Nanobody design against an EscE/YscE/SsaE family co-chaperone

The binder covers a helical surface where acidic side chains lie beside hydrophobic ones. That surface belongs to an EscE/YscE/SsaE family type III secretion system needle protein co-chaperone from Actinomycetes, and the sequence used may be one domain of it. The binder is a 121-residue nanobody, numbered sequentially rather than by an antibody scheme. Every structure and outcome here is a prediction, with no affinity measurement behind it.

Target sequence: MSLAELQQLLTAAVSGLADARAHSERATGLLGEARQALVDAQAKADPWLPSQYAQAVEGLDQLLVRLSTAEDLVSGYRARL

Starting nanobody: QVQLVETGGGLVQPGGSLRLSCAASGFNFRNSYMGWARQVPGKGLEWVSYIMTSGLAFYQDSVKGRFTISRDNAKSTVYLQMNSLKPEDTAVYYCATVRLTANGIPEIDSWGQGTQVTVSS

Predicted starting complex, target first:
């Protein structure tokens, strides 16, 4: 494998990680829309929300941190070649 | 000890903009959810926005689309960019640490001294 081929693969990996991050952010937005719909449907001053919502959002937060870390590591390695 | 120092408040005309800053120290900022709450005269404290560790941001409906929360983990600083300001946004704004209840409701743990934002002709 040539250095040029390696750099192309690392560039594609960084792009793939950025795409995964963008999809995860979109999923978080859709969860927010679902939360708002649930709140609206209850018409209460203190609406009930399922614990699965908080768990999912915190899980997506942790996933986004991991994706950013992976992207930084791969980009850093590529930059040193 | 948690220390939160807000700056950037002031007097602005309706439709104007302000950027609030919050210098944080005395805790693990990188692993904390951060946010802004406000005290409107004659009303209770209400949450405005919060931001999770990844930078995921959440907003009250009344400010969505006009306000943007951000964080700089290297500087341990939280920002609130407030655009298209309305007289109803007049309040003391507090930077805060935030946790989520089991039901996903943001609760404010610690807050600073606050900075006054006044939106008036």
């Amino acid at each position: 494998m040539s250095l040029a081929e390696l750099q192309q693969l690392l560039t594609a990996a960084v792009s793939g990680l950025a795409d995964a991050r963008a999809h995860s952010e979109r999923a978080t937005g859709l969860l927010g829309e679902a939360r708002q719909a649930l709140v609206d449907a209850q018409a209460k001053a203190d609406p009930w929300l399922p614990s699965q919502y908080a768990q999912a959002v915190e899980g997506l937060d942790q996933l986004l941190v991991r994706l950013s870390t992976a992207e930084d590591l791969v980009s850093g390695y590529r930059a040193r070649l | 000890q948690v220390q939160l120092v807000e700056t950037g408040g002031g007097l602005v005309q309706p439709g104007g903009s302000l950027r609030l800053s919050c210098a944080a120290s005395g805790f693990n900022f990188r692993n904390s959810y951060m946010g802004w709450a406000r005290q409107v005269p004659g009303k209770g404290l209400e949450w405005v926005s919060y931001i999770m560790t990844s930078g995921l941001a959440f907003y009250q409906d009344s400010v969505k689309g006009r306000f943007t929360i951000s964080r700089d983990n290297a500087k341990s600083t939280v920002y609130l960019q407030m655009n298209s300001l309305k007289p109803e946004d007049t309040a003391v704004y507090y930077c805060a640490t935030v946790r989520l209840t089991a039901n996903g409701i943001p609760e404010i743990d610690s807050w600073g001294q606050g900075t006054q934002v006044t939106v008036s002709s």

At the start, CDR2 makes most of the contacts. Binder Thr53 and Ser54 hydrogen-bond to target Asp61, while binder Met52 and Leu56 between them pack against target Thr28, Val57, Glu58, Asp61 and Leu64. Tyr33 of CDR1 and Leu100 of CDR3 both meet target Glu58. Each trial makes one substitution in the incumbent, the best design so far, and is compared with it.

Trial 1. Gly104→Pro changes a CDR3 residue that only grazes target Ala54. The variant outperforms the starting design in silico and becomes the incumbent. The pose shifts, and the proline packs against target Val39, Pro47, Trp48 and Leu49, with a backbone hydrogen bond to target Arg35. Binder Ala102 gains a backbone-to-backbone hydrogen bond with target Leu49, while binder Leu100 leaves Glu58. Proline probably both stiffens CDR3 and supplies a nonpolar ring suited to this hydrophobic patch.

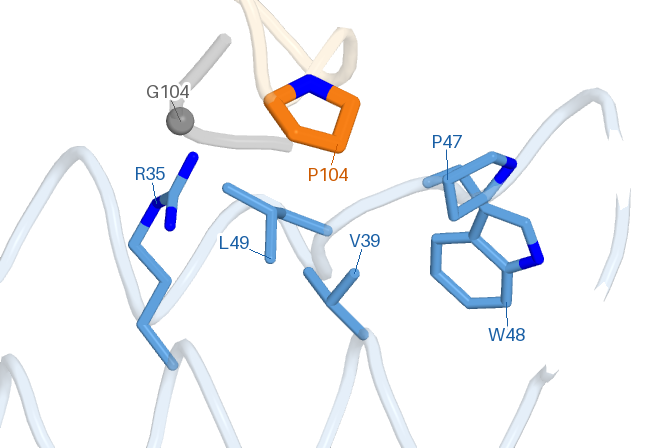
Gly104→Pro by target Arg35, Val39, Pro47, Trp48 and Leu49, with the old binder overlaid on the new pose, the old side chain gray, the new one orange and target residues blue. Dashes in these pictures mark polar contacts in a single prediction; the text counts only contacts that most of the models share.

Trial 2. Tyr33→Trp enlarges the CDR1 aromatic that rests on target Glu58. In silico, it underperforms the incumbent. Tryptophan packs against target Val57, Glu58 and Asp61 and hydrogen-bonds to Asp61, but binder Met52, Ser54 and Leu56 each lose a packing contact, even as Leu56 and Leu100 find others. The larger ring may disturb the seating of CDR2.

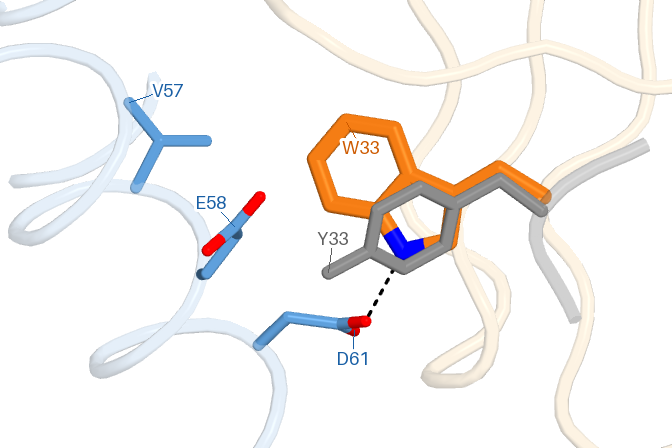
Tyr33→Trp with target Val57, Glu58 and Asp61.

Trial 3. Pro104→Ile replaces the ring lying against target Val39, Pro47, Trp48 and Leu49 with a branched side chain. The result underperforms in silico. Isoleucine settles on target Tyr53 and Ala54 instead, and the backbone hydrogen bonds to Arg35 and Leu49 disappear. Hydrophobicity alone does not seem to hold CDR3 against the target loop.

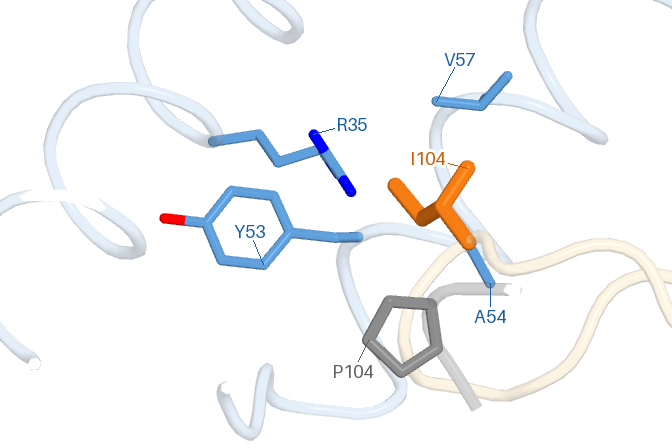
Pro104→Ile, overlaid on the new pose, with target Arg35, Tyr53, Ala54 and Val57.

Trial 4. Leu56→Phe alters the CDR2 residue touching target Thr28, Asp61 and Leu64. This design outperforms the incumbent in silico and takes its place. The ring spans target Glu25, Thr28, Gly29 and Leu64. Binder Tyr33 now packs on and hydrogen-bonds to Asp61, and binder Phe58 reaches target Gly32, although the Met52 contact with Glu58 and the Pro104 bond to Arg35 are lost. A flat ring plausibly suits the helix surface left open by Gly29, which has no side chain.

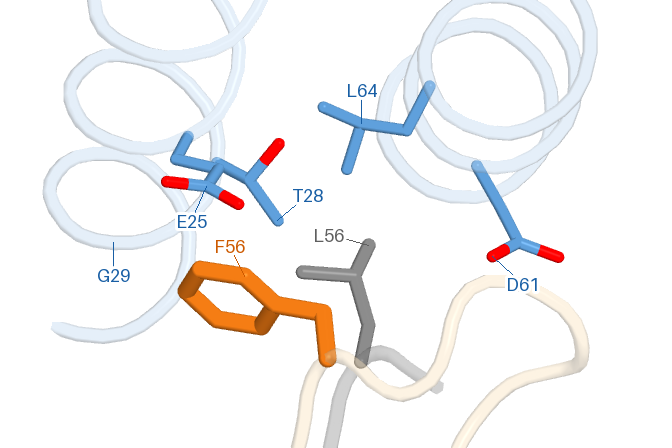
Leu56→Phe with target Glu25, Thr28, Gly29, Asp61 and Leu64.

Trial 5. Phe56→Ile puts an aliphatic side chain where the ring covers target Glu25, Thr28, Gly29 and Leu64. The substitution underperforms in silico. Isoleucine touches Thr28, Asp61 and Leu64, just as leucine did. Some earlier contacts return, but binder Tyr33 loses Asp61 and binder Phe58 loses Gly32, supporting the inference that position 56 benefits from an aromatic ring's reach.

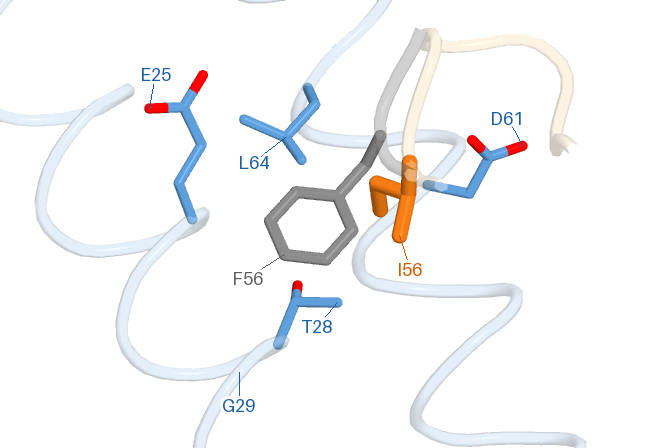
Phe56→Ile with target Glu25, Thr28, Gly29, Asp61 and Leu64.

Trial 6. Pro104→Ser brings a small polar residue to the CDR3 site that contacts target Val39, Pro47, Trp48 and Leu49. It underperforms by a wide margin in silico. Serine only brushes Val39, and binder Tyr33 and Phe58 lose their packing on target Glu58 and Gly32, respectively. Serine likely offers too little nonpolar surface and too little backbone restraint.

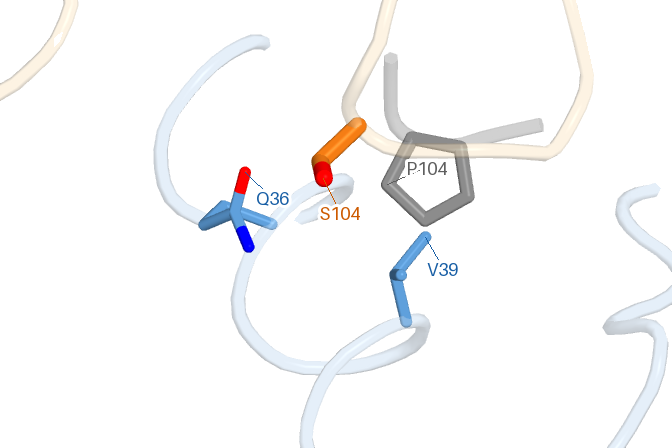
Pro104→Ser, overlaid on the new pose, with target Gln36 and Val39.

Trial 7. Ser54→Asn changes a CDR2 residue that hydrogen-bonds to target Asp61 through both backbone and side chain and packs on target Leu64. In silico, the variant falls far short of the incumbent. No reliable binding pose emerges, so new contacts cannot be assigned. Asparagine can donate hydrogen bonds, but its longer amide may not fit where the short hydroxyl does.

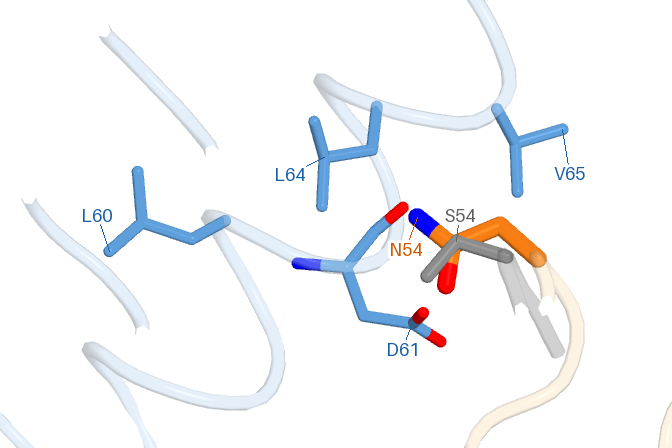
Ser54→Asn, laid onto the earlier pose, with target Leu60, Asp61, Leu64 and Val65.

Trial 8. Pro104→Met swaps the ring on target Val39, Pro47, Trp48 and Leu49 for a long, flexible side chain. The design heavily underperforms in silico. Methionine lies against target Arg35, Tyr53, Ala54 and Val57, while binder Tyr33 loses Asp61 and binder Phe58 loses Gly32. As with isoleucine, the alternative site appears to be a poor exchange for the loop.

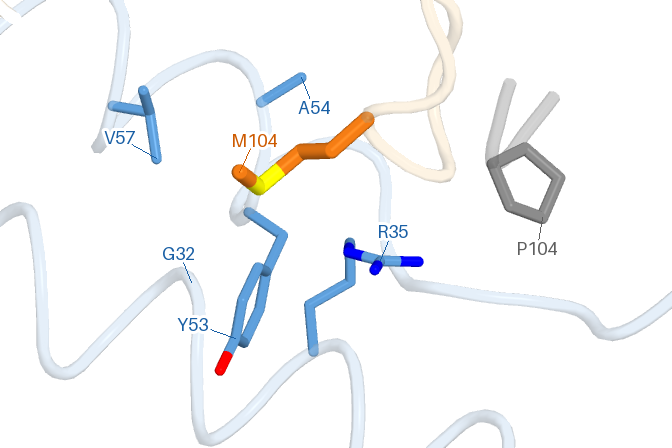
Pro104→Met, overlaid on the new pose, with target Gly32, Arg35, Tyr53, Ala54 and Val57.

Trial 9. Thr53→Ile removes the hydroxyl from a CDR2 residue whose side chain and backbone both hydrogen-bond to target Asp61. The variant roughly matches the incumbent in silico, and threonine stays. Isoleucine keeps the backbone bond only. The side-chain bond therefore seems dispensable, perhaps because Asp61 still has partners in binder Tyr33 and Ser54.

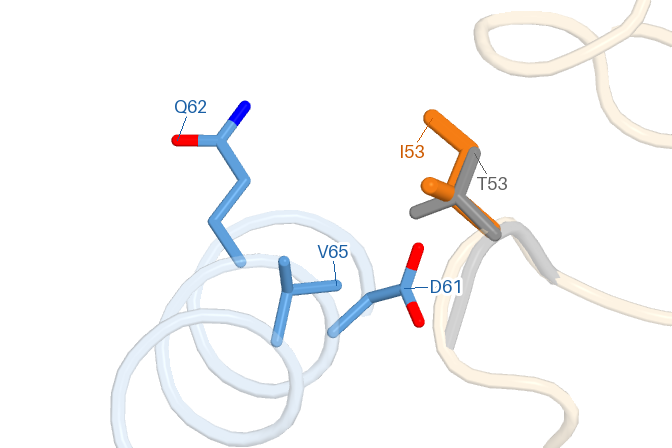
Thr53→Ile with target Asp61, Gln62 and Val65.

Trial 10. Phe56→Tyr adds a hydroxyl to the ring that sits on target Glu25, Thr28, Gly29 and Leu64. The two designs perform about equally in silico, so phenylalanine is retained. Tyrosine keeps the packing on Glu25, Thr28 and Leu64 and hydrogen-bonds to the Gly29 backbone, and binder Phe58 gains contact with Thr28. The ring is probably what matters, with the new bond merely repaying the cost of taking a hydroxyl out of water.

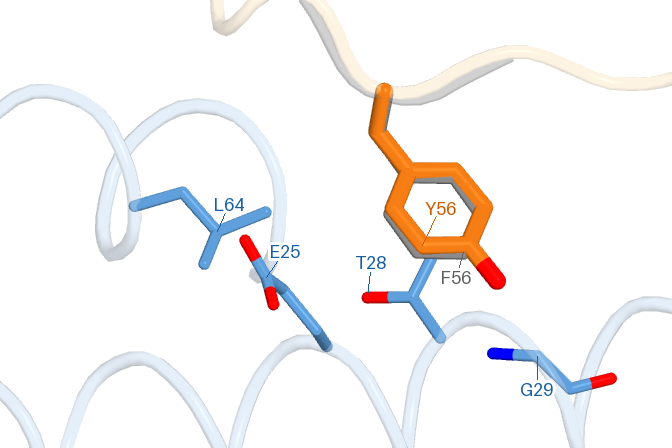
Phe56→Tyr with target Glu25, Thr28, Gly29 and Leu64.

Trial 11. Tyr33→Lys places a positive charge where tyrosine packs on target Glu58 and Asp61 and hydrogen-bonds to the latter. Lysine underperforms tyrosine in silico. It forms a salt bridge with Glu58 but gives up the ring's packing and the Asp61 bond. A flexible, probably solvent-exposed ion pair apparently cannot replace them.

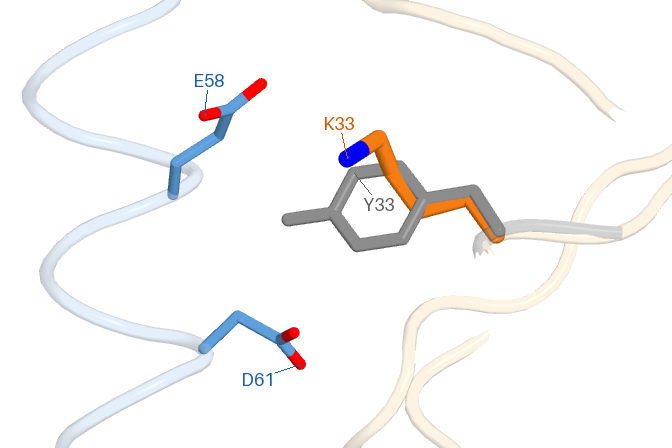
Tyr33→Lys with target Glu58 and Asp61.

Trial 12. Pro104→Leu introduces another hydrophobic residue at the contact with target Val39, Pro47, Trp48 and Leu49. The in silico comparison has it underperforming the incumbent. Leucine moves to target Arg35, Tyr53, Ala54 and Val57, and binder Tyr33 and Phe58 lose Asp61 and Gly32, although binder Asn103 gains a hydrogen bond to the target Pro47 backbone. That bond may soften the loss relative to methionine, but proline's shape still appears preferable.

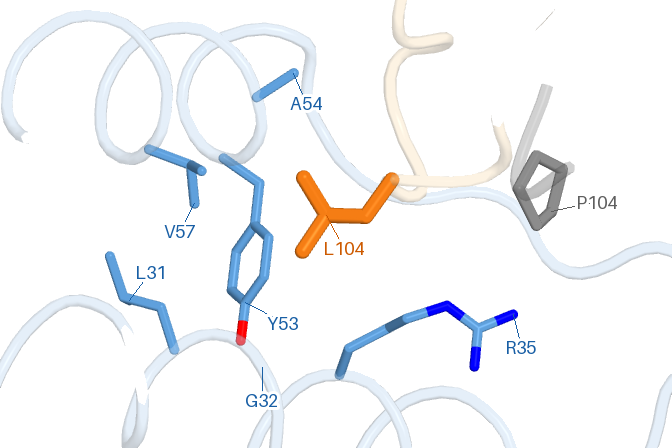
Pro104→Leu, overlaid on the new pose, with target Leu31, Gly32, Arg35, Tyr53, Ala54 and Val57.

Trial 13. Ser54→Met sets a long nonpolar side chain at the position that bonds to target Asp61 and touches target Leu64. It underperforms severely in silico. The complex cannot be modelled with confidence. Together with asparagine, this suggests that the site has little spare room and depends on serine's small hydroxyl.

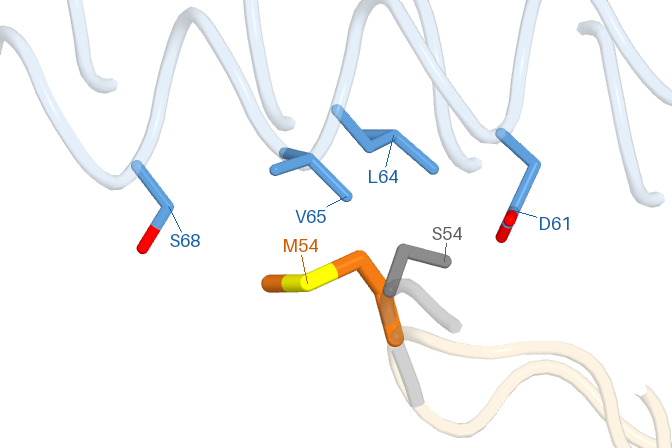
Ser54→Met with target Asp61, Leu64, Val65 and Ser68.

Trial 14. Phe58→Pro replaces the binder CDR2 ring that lies over target Gly32. In silico, the substitution greatly underperforms, and it yields no dependable pose. Proline removes both the aromatic surface and a backbone NH, so lost packing and a distorted CDR2 strand are both possible causes. This trial cannot separate them.

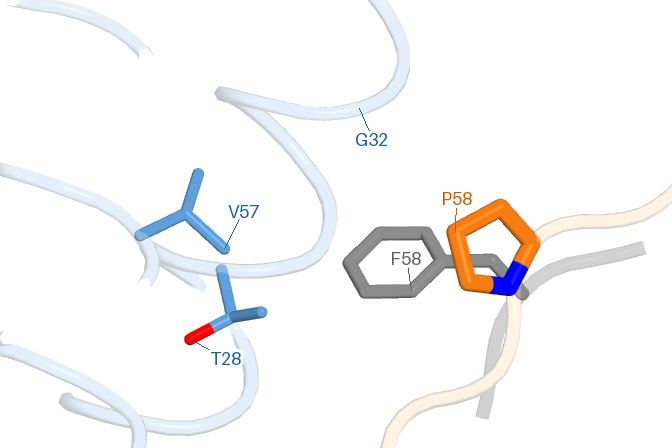
Phe58→Pro with target Thr28, Gly32 and Val57.

Trial 15. Met52→Gly strips away the CDR2 side chain that packs against target Val57 and Asp61. The incumbent far outperforms this variant in silico. The prediction leaves the binder's placement uncertain. Glycine probably opens a cavity in the middle of the interface and may loosen the neighboring residues that bond to Asp61.

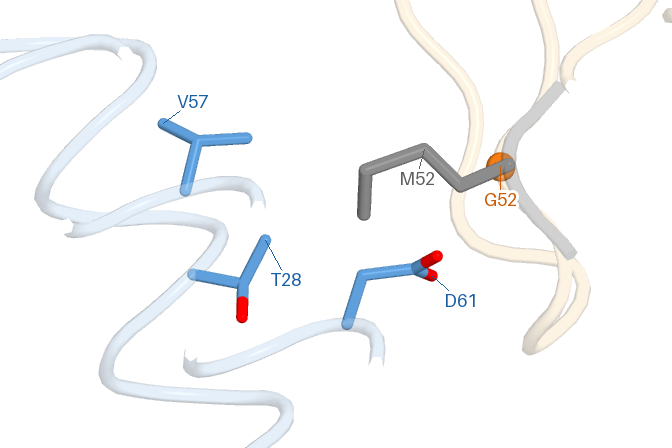
Met52→Gly with target Thr28, Val57 and Asp61.

Trial 16. Tyr33→Glu puts a carboxylate in place of the CDR1 ring that contacts target Glu58 and Asp61. Glutamate underperforms drastically in silico, with no credible pose to inspect. Repulsion from the two target acids, added to the loss of the ring, would explain why it fares worse than lysine.

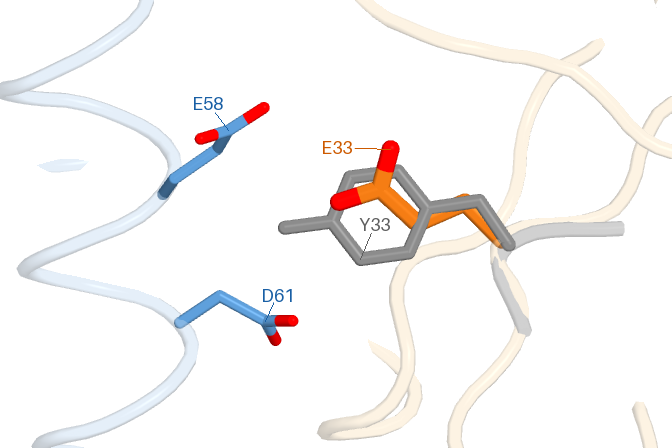
Tyr33→Glu with target Glu58 and Asp61.

Trial 17. Ala102→Thr enlarges a CDR3 residue whose backbone hydrogen-bonds to that of target Leu49. The variant outperforms the incumbent in silico and is carried forward. Threonine preserves the bond and adds packing against target Ser51. Its branched side chain likely fills space beside the target loop and may also steady the local backbone.

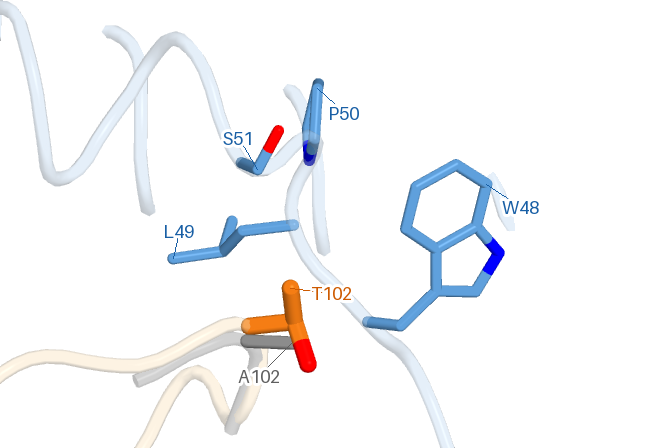
Ala102→Thr with target Trp48, Leu49, Pro50 and Ser51.

Trial 18. Pro104→Gly restores the starting residue, now alongside Phe56 and Thr102, at the contact with target Val39, Pro47, Trp48 and Leu49. The reversion underperforms by a large margin in silico. Glycine makes only glancing contact with target Arg35, Tyr53 and Ala54, and binder Tyr33 loses Glu58 and Asp61. Binder Asn103 and Ile105 pick up target Leu49 and Pro47, respectively, but this seems not to compensate for proline's packing and rigidity.

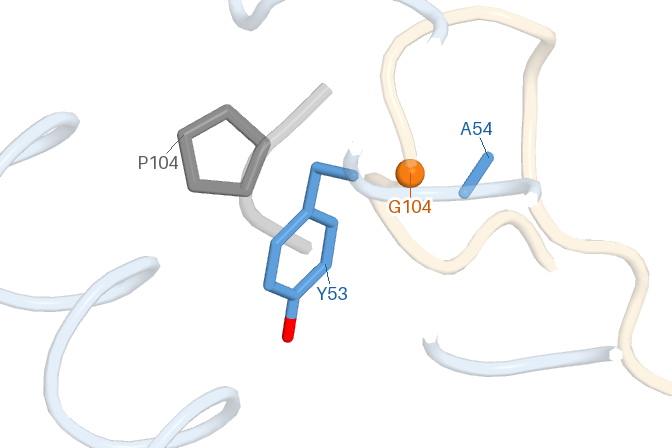
Pro104→Gly, overlaid on the new pose, with target Tyr53 and Ala54.

The best design overall is that of trial 17, carrying Leu56→Phe + Ala102→Thr + Gly104→Pro. It far outperforms the starting nanobody in silico, and its interface is predicted with confidence.

Final nanobody: QVQLVETGGGLVQPGGSLRLSCAASGFNFRNSYMGWARQVPGKGLEWVSYIMTSGFAFYQDSVKGRFTISRDNAKSTVYLQMNSLKPEDTAVYYCATVRLTTNPIPEIDSWGQGTQVTVSS

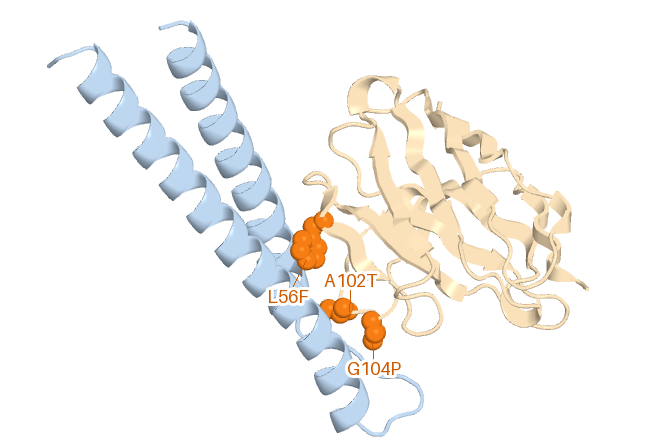
The whole final complex, with the target pale blue, the binder pale orange and the side chains that differ from the start as orange spheres.

The predictions favor a binder that holds both the helical face around target Asp61 and the loop from target Pro47 to Pro50. Around Asp61, they favor a small hydroxyl at binder position 54, tyrosine at 33 and the packing of Met52, which also covers target Val57. Position 53 contributes a backbone hydrogen bond and accepts either threonine or isoleucine. On the neighboring helix, phenylalanine or tyrosine at binder position 56 covers target Glu25, Thr28 and Gly29, while binder Phe58 packs on target Thr28, Gly32 and Val57 in the final model. At the loop, the preferred residues are proline at binder position 104, against target Val39, Pro47, Trp48 and Leu49, and threonine at 102, bonding to Leu49 and touching Ser51.

The same predictions argue against larger residues at binder position 54, glycine at 52, proline at 58, aliphatic residues at 56, tryptophan or a charge (especially a negative one) at 33, and every tested alternative to proline at 104. They favor side chains that add contact while keeping both regions seated, since a new hydrogen bond or salt bridge does not by itself improve predicted binding.